# Fitting a nanobody to a FeoA domain, swap by swap

How do you grip a surface made largely of loops, where carboxylates and arginines crowd around small hydrophobic patches? Any polar group you bury gives up water and needs a partner in return. That is the problem at this site on a FeoA domain-containing protein from Arsenicicoccus.

Target: MPSLEDRVPLGSAPLRAPARVVEVVAAAAPRRRLAELGLRPGAVVQARSRTSGGGRVVAVDGSRIALDRATVSGLIVELADAELADVELTDVEGSAR

Starting nanobody: QVKLEESGGGLVQAGRSLRLSCAASEHLSSFIWMGWFRQAPGKERESVAVIMVSSGKTSYADSVKGRFTISRDNAKKTLYLQMNSLKPEDTAVYYCAAISYSDPLEESWGQGTQVTVSS

Predicted complex (target, then binder):
Amino acid sequence: MPSLEDRVPLGSAPLRAPARVVEVVAAAAPRRRLAELGLRPGAVVQARSRTSGGGRVVAVDGSRIALDRATVSGLIVELADAELADVELTDVEGSAR
Amino acid sequence: QVKLEESGGGLVQAGRSLRLSCAASEHLSSFIWMGWFRQAPGKERESVAVIMVSSGKTSYADSVKGRFTISRDNAKKTLYLQMNSLKPEDTAVYYCAAISYSDPLEESWGQGTQVTVSS
Repeated sequence: MPSLEDRVPLGSAPLRAPARVVEVVAAAAPRRRLAELGLRPGAVVQARSRTSGGGRVVAVDGSRIALDRATVSGLIVELADAELADVELTDVEGSAR
Repeated sequence: QVKLEESGGGLVQAGRSLRLSCAASEHLSSFIWMGWFRQAPGKERESVAVIMVSSGKTSYADSVKGRFTISRDNAKKTLYLQMNSLKPEDTAVYYCAAISYSDPLEESWGQGTQVTVSS
């Protein structure tokens, strides 16, 4: 199953690599709070660094927030496709780089 | 614990190629992903190329796409980075990293190998 093999919890995602949220596994209230922080399916995020206890500092929407181990275990991501072909088809705002 | 050891770095002229190797102490199927990262002086470490071990799906940084290729040899427990058409801006310490199913919250890192691209 290619889609299942390409998904990992954010707590297991490579640091400093873009990833796209595909599922948020949490109870309704925590899930709503995460969505208010920008952590919803479709969001592009990066795990920037580890915190003690297995959490991560996560970059999303230009902000950095610390999430604990339980939260990052429930944020299911896939590696964001940073291939130039996909970026070139959907954007050119970064083309000057 | 998992041990990763990079090799293959060196000084090379722009336009030339290098192949980096990363020998792992475990069979590669024990990893969720493996990848190459690099850090130039004064910059943050960045992802260069990552492979999802089970599916073989790869992801590359925009700056290396089309020039670098990640691959592996399961029998040798080795991950590779073929770096073609090297540019001075590729100069960095290159690190191999992986995360295993047995310790999925903490990456293992190699000690790094220096790549210097002269113009």

Numbering runs sequentially along each chain. Structures and outcomes alike are computed, with nothing measured. Each step is made on the working design, the best so far, and compared with it.

## Step 1: K57R

The predicted outcome for K57R is a wash. Lys57 in CDR2 rests against the target's Asp6, while arginine only grazes Pro2, Asp6 and Leu84. The charge is conserved but finds no firm partner, so lysine stays.

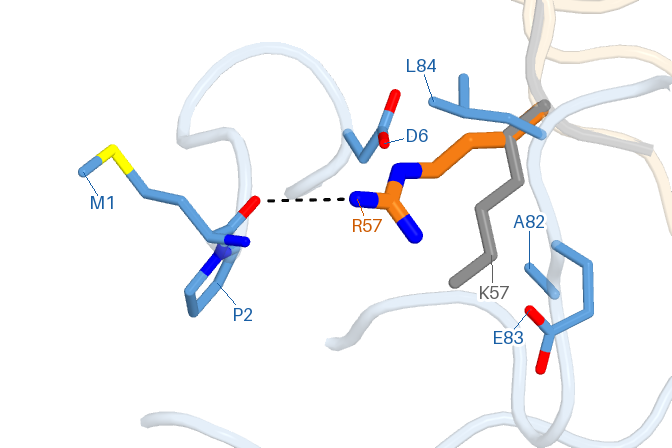
K57R near target Asp6 and Leu84, with the old binder overlaid on the new pose (old side chain gray, new orange, target blue). In every panel, a dashed line is a polar contact in that particular model; a bond that most other predictions lack is treated as absent in the text.

## Step 2: S54P, K57G and E107Q

These swaps yield a binder predicted to grip about as firmly. In CDR2, Pro54 keeps serine's contact with target Glu5, while Gly57 loses touch. In CDR3, Gln107 trades a salt bridge to target Arg50 for contact with Pro14 and Leu15, including a hydrogen bond to Leu15's backbone. The binder's Glu106 takes over Arg50, perhaps compensating. None is kept.

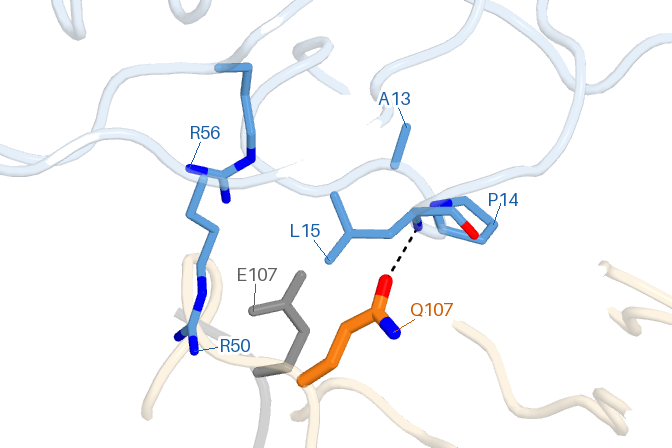
E107Q with target Pro14, Leu15 and Arg50.

## Step 3: W33Y

The W33Y variant is predicted to associate far less readily. Trp33 in CDR1 lies on the target's Ala13 and Pro14 and hydrogen-bonds to the Ser12 backbone. Tyrosine gives no reliable pose to inspect, but probably cannot match indole's broad face and well-placed NH. Tryptophan stays.

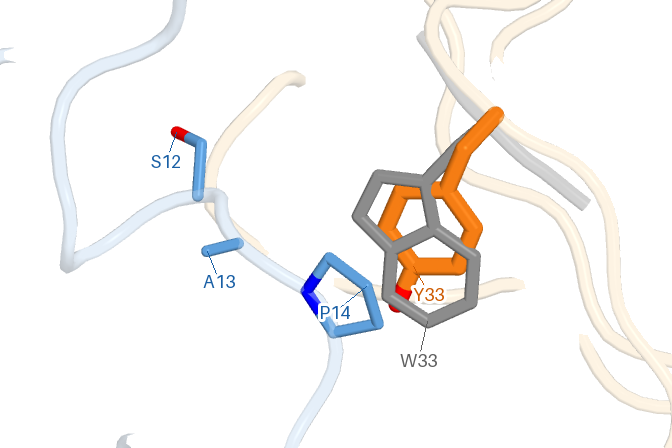
W33Y with target Ser12, Ala13 and Pro14.

## Step 4: T58V

After T58V, the modelled interface is plausibly more stable. Thr58 in CDR2 has no lasting contact, whereas valine packs against target Ala85 and pairs backbone to backbone with Glu83. Replacing a hydroxyl with a methyl may make this spot easier to bury.

The pose also shifts. The binder's Glu44 and Lys57 gain salt bridges to target Arg64 and Asp6 respectively, and its Ser47 bonds to the Arg16 backbone, though its Val50 leaves Leu79. T58V joins the working design.

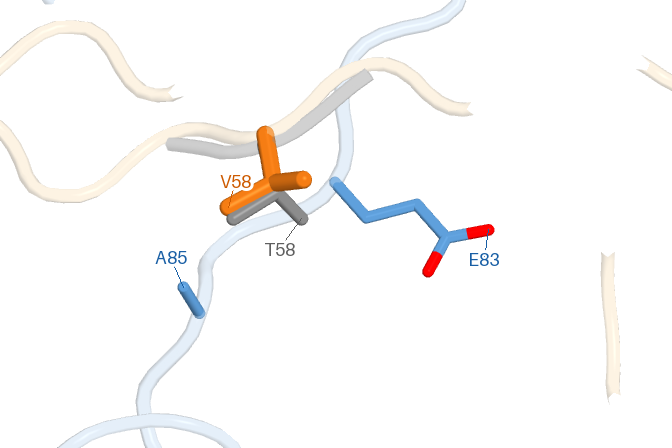
T58V with target Glu83 and Ala85, the old binder overlaid on the new pose.

## Step 5: K57R

In this pose, K57R comes out as a predicted wash. Either side chain forms a salt bridge with target Asp6 and touches Glu83, though arginine gives up Ala82 and Leu84. The charges seem interchangeable here, and lysine stays.

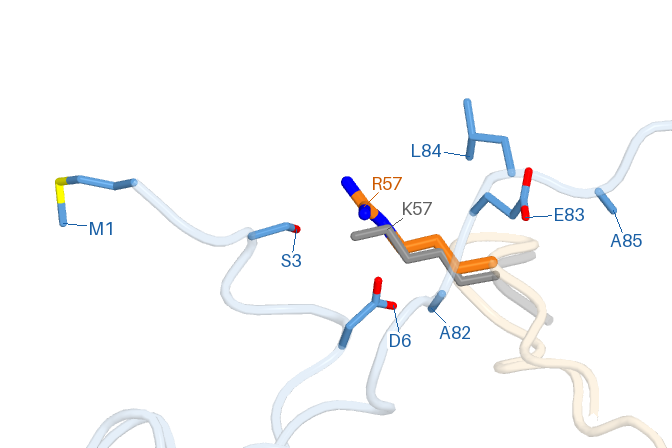
K57R with target Asp6 and Ala82 through Leu84.

## Step 6: S59N

S59N yields a binder expected to grip more firmly. Ser59 in CDR2 touches only target Leu79. Asparagine keeps that, adds Pro18 and hydrogen-bonds to the backbone of Ala80 and Asp81, which its longer amide seems suited to reach. The binder's Trp33 also gains a bond to target Ala13's backbone, Phe37 meets Leu15, and Val50 regains Leu79. S59N is carried forward.

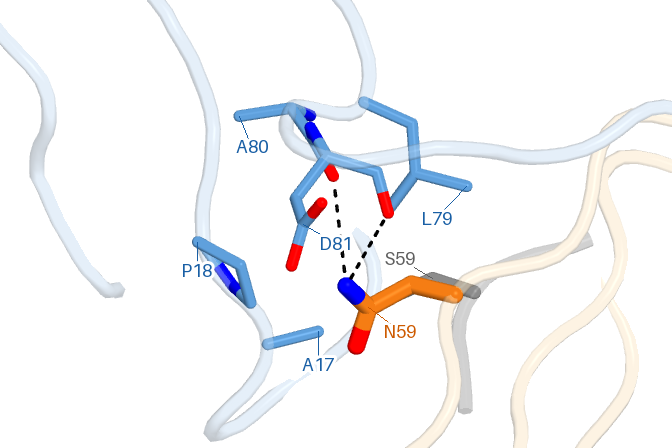
S59N with target Pro18, Leu79, Ala80 and Asp81.

## Step 7: V58M

With V58M, predicted association falls. Methionine retains valine's contacts with target Glu83 and Ala85, so local contacts don't explain the loss. Farther away, the binder's Glu44 loses Arg64 and its Ser47 loses the bond to Arg16, suggesting that the longer side chain disturbs the seating. Valine stays.

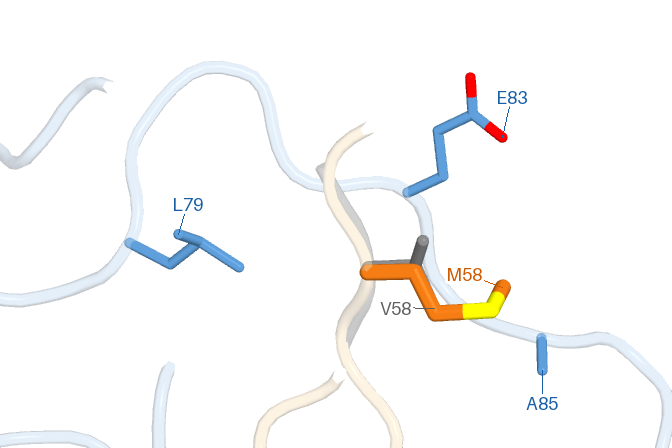
V58M with target Glu83 and Ala85.

## Step 8: K57R

K57R leaves the modelled interface about as stable as before. Lys57 now only brushes the target, while arginine forms a salt bridge with Asp6 and packs against Ala82. An exposed ion pair may barely repay the water it displaces. The swap is not kept.

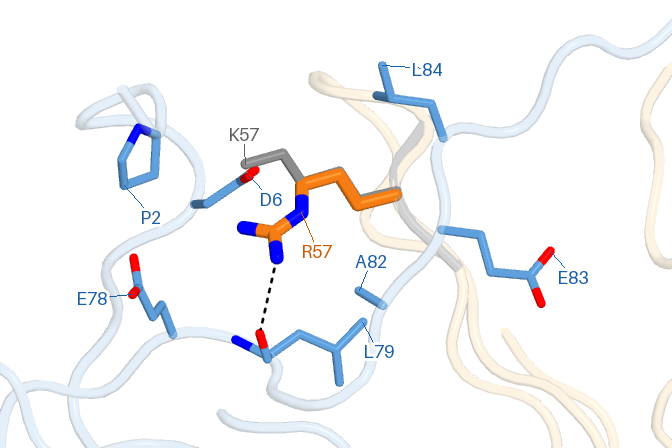
K57R with target Asp6 and Ala82.

## Step 9: S54K

The computed outcome for S54K is a draw. Ser54 skims target Glu5, and lysine lies against it without forming a salt bridge. Nearby opposite charge is apparently not enough, so serine stays.

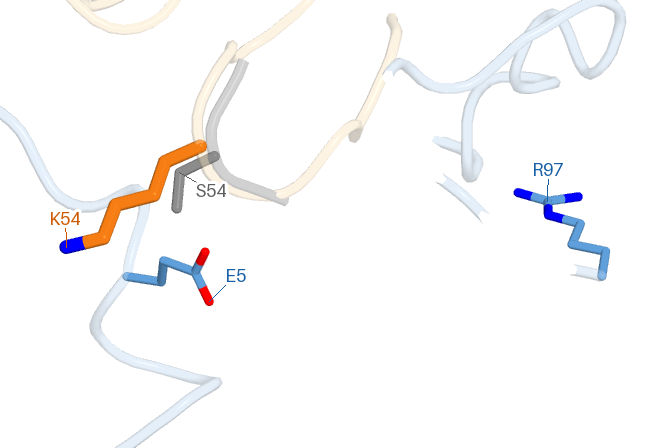
S54K with target Glu5 and Arg97.

## Step 10: S55R

S55R gives a binder predicted to hold just about as firmly. Ser55 in CDR2 hydrogen-bonds to target Asp6. Arginine packs against that residue and bonds to it through its own backbone, leaving the new charge unpaired. Serine stays.

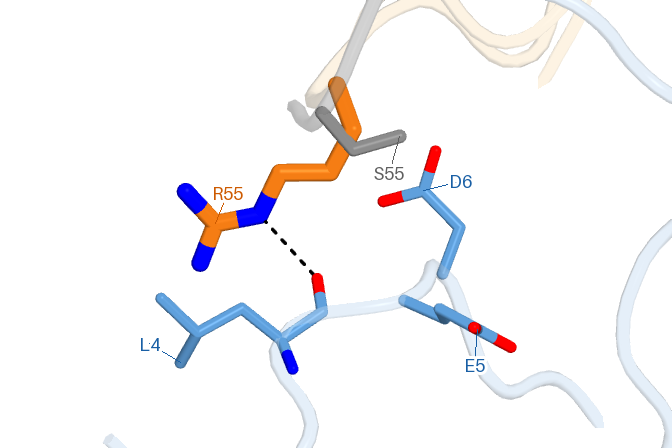
S55R with target Glu5 and Asp6.

## Step 11: F31L, S55R and K57R

This variant is predicted to associate more readily. Position 31 in CDR1 makes no lasting contact as either residue. Arg55 goes beyond serine's hydrogen bond, forming a salt bridge with target Asp6, touching Glu5 and bonding to the Ser3 backbone. Arg57 replaces lysine's glancing contacts with a salt bridge to Glu5, packing against Glu83 and a bond to the Ala82 backbone.

The binder's Met52 and Ile99 gain contact with target Val8 and Ser12 respectively, while its Asn59 lets go of Asp81. Each arginine was neutral alone, so they may cooperate on this acidic patch, but an indirect effect of F31L cannot be excluded. All three are carried forward.

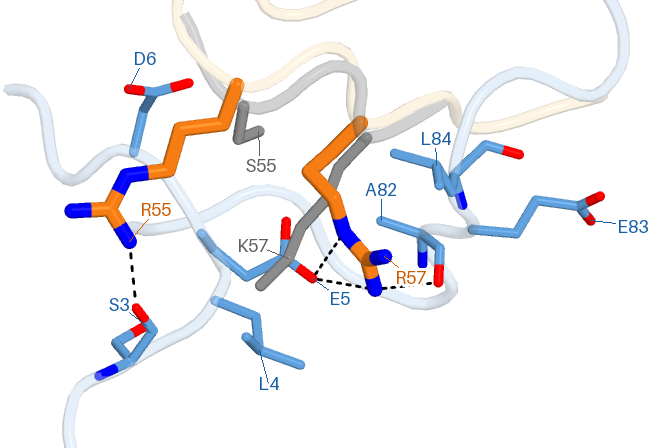
S55R and K57R with target Ser3, Glu5, Asp6 and Ala82.

## Step 12: I32V, N59L and L105T

After these swaps, the modelled interface is much less stable. Val32 in CDR1, like isoleucine, hardly reaches the target. Leu59 touches target Ala17, Pro18 and Asp81, but leaves Leu79 and cannot make asparagine's bond to Ala80. Thr105 in CDR3 drops leucine's contacts with Gly11 and Arg69. The binder's Trp33 and Arg55 also lose bonds to Ala13 and Ser3. Losing the amide is a plausible cause, though not isolated. None is kept.

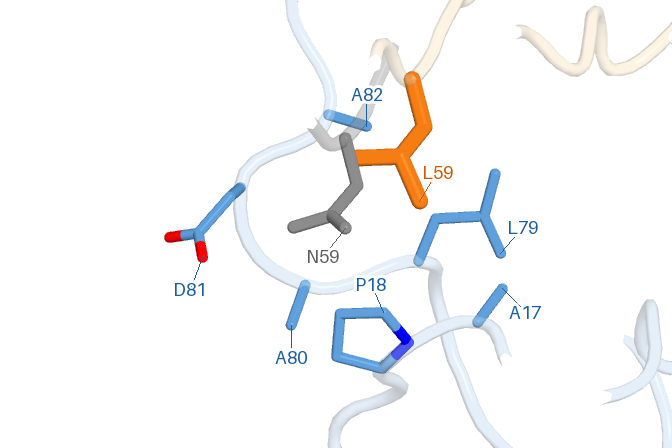
N59L with target Pro18, Leu79 and Ala80.

## Step 13: L105T

Alone, L105T is a predicted wash. Threonine again gives up target Gly11 and Arg69, while its backbone still bonds to Arg56. Leucine's packing therefore looks dispensable, pointing to I32V, N59L or the combination as the trouble in step 12. Leucine stays.

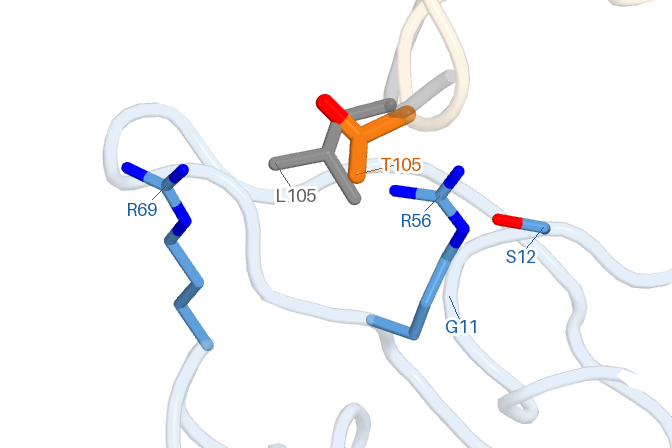
L105T with target Gly11, Arg56 and Arg69.

## Step 14: E107Y

E107Y yields a binder predicted to grip far less firmly. Glu107 forms salt bridges with target Arg50 and Arg56. Tyrosine touches them and hydrogen-bonds to Arg56, but offers no charge. The binder's Trp33, Glu44 and Ser47 also lose polar contacts. Since glutamine was tolerated in step 2, albeit with other swaps in an earlier pose, ring bulk may matter alongside charge. Glutamate stays.

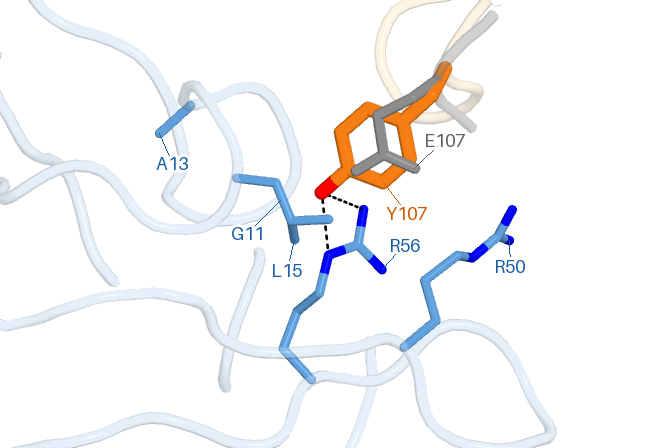
E107Y with target Leu15, Arg50 and Arg56.

## Step 15: W33F, R57M and E106D

Predicted association drops steeply for this trio. Phe33 still covers target Ala13 and Pro14, but lacks tryptophan's hydrogen bonds to the loop backbone. Met57 packs along Ala82 to Leu84, forfeiting arginine's salt bridge to Glu5 and bond to Ala82. Asp106 keeps glutamate's salt bridge to Arg50 with less packing. Step 3 makes W33F a suspect, but the blame cannot be divided. None is kept.

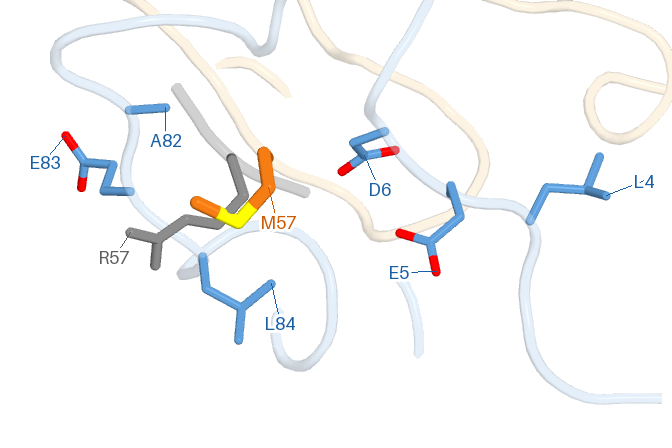
R57M with target Glu5 and Ala82 through Leu84.

## Step 16: R55Y

After R55Y, the modelled interface is plausibly less stable. Tyrosine lies along target Leu4 to Asp6 and keeps the backbone bond to Asp6, but loses arginine's salt bridge and its bond to Ser3. The binder's Arg57 also slips off Glu83. A neutral ring seems a poor substitute in this arrangement, so arginine stays.

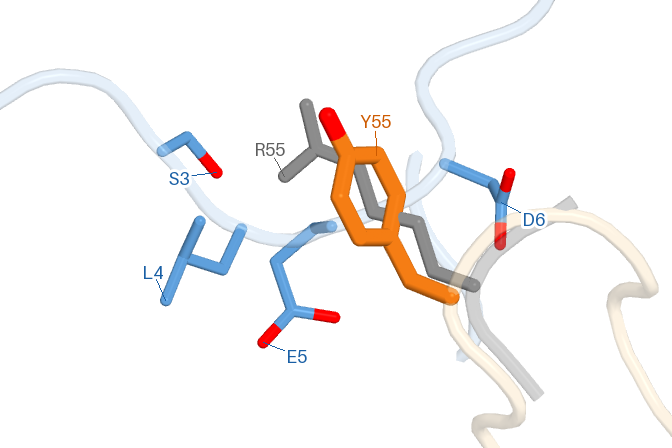
R55Y with target Ser3 through Asp6.

## Step 17: I32Q, P104R and L105P

The predicted outcome for these swaps is a large loss. Gln32 turns a faint contact with target Ser12 into a hydrogen bond, but Arg104 in CDR3 loses proline's backbone bond to Ser12 and merely grazes Arg69. Pro105 leaves Gly11, Arg56 and Arg69 for Ser12 and Arg50. The binder's Arg55 also switches its salt bridge from Asp6 to Glu5. Moving a proline may reshape CDR3, and added positive charge may be unwelcome among arginines, but neither effect is isolated. None is kept.

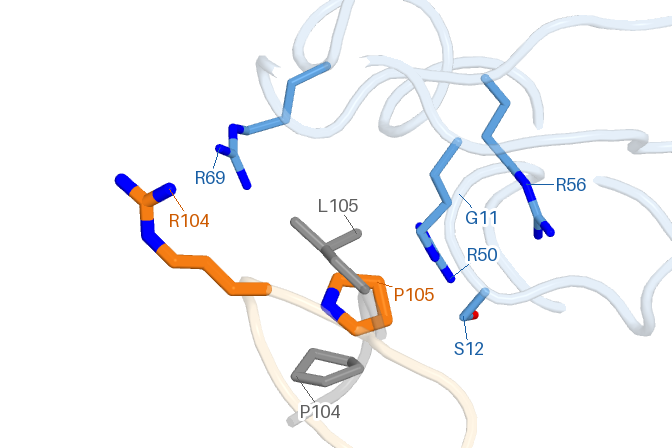
P104R and L105P with target Ser12, Arg50, Arg56 and Arg69.

## What this target wants

The best design comes from step 11 and carries F31L, S55R, K57R, T58V and S59N. Its interface is confidently modelled, and it is predicted to bind far better than the start.

Final nanobody: QVKLEESGGGLVQAGRSLRLSCAASEHLSSLIWMGWFRQAPGKERESVAVIMVSRGRVNYADSVKGRFTISRDNAKKTLYLQMNSLKPEDTAVYYCAAISYSDPLEESWGQGTQVTVSS

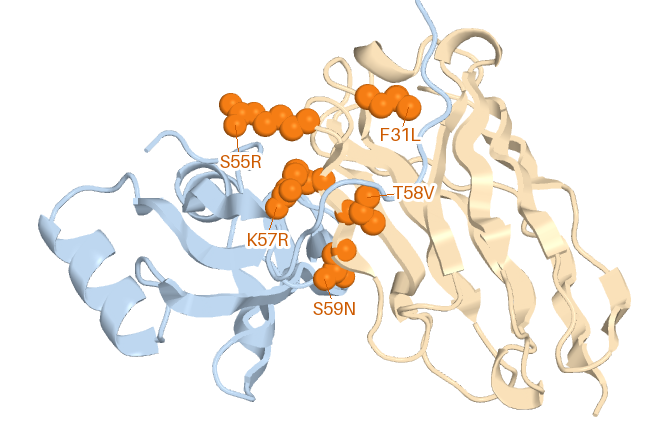
The final complex, target pale blue and binder pale orange, with changed side chains as orange spheres.

The predictions favor tryptophan at binder position 33, covering target Pro14 and bonding to the neighboring backbone. In CDR2 they favor compact, hydrophobic Val58 against target Ala85, and Asn59 reaching the Ala80 backbone. The binder's Val50 and Met52, never varied, cover target Pro14 and Leu79.

Around that core, the models favor complementary charge. The binder's Arg55 and Arg57 face target Asp6 and Glu5, with a gain seen only together and alongside F31L. Its Glu106 and Glu107 face the Arg50 and Arg56 patch, while framework Glu44 meets Arg16, Arg48 and Arg64.

Binder positions 54 and 105 tolerate some change. The predictions argue against smaller aromatics at 33, methionine at 58 and tyrosine at 55 or 107, and more tentatively against removing the amide at 59 or moving the CDR3 proline.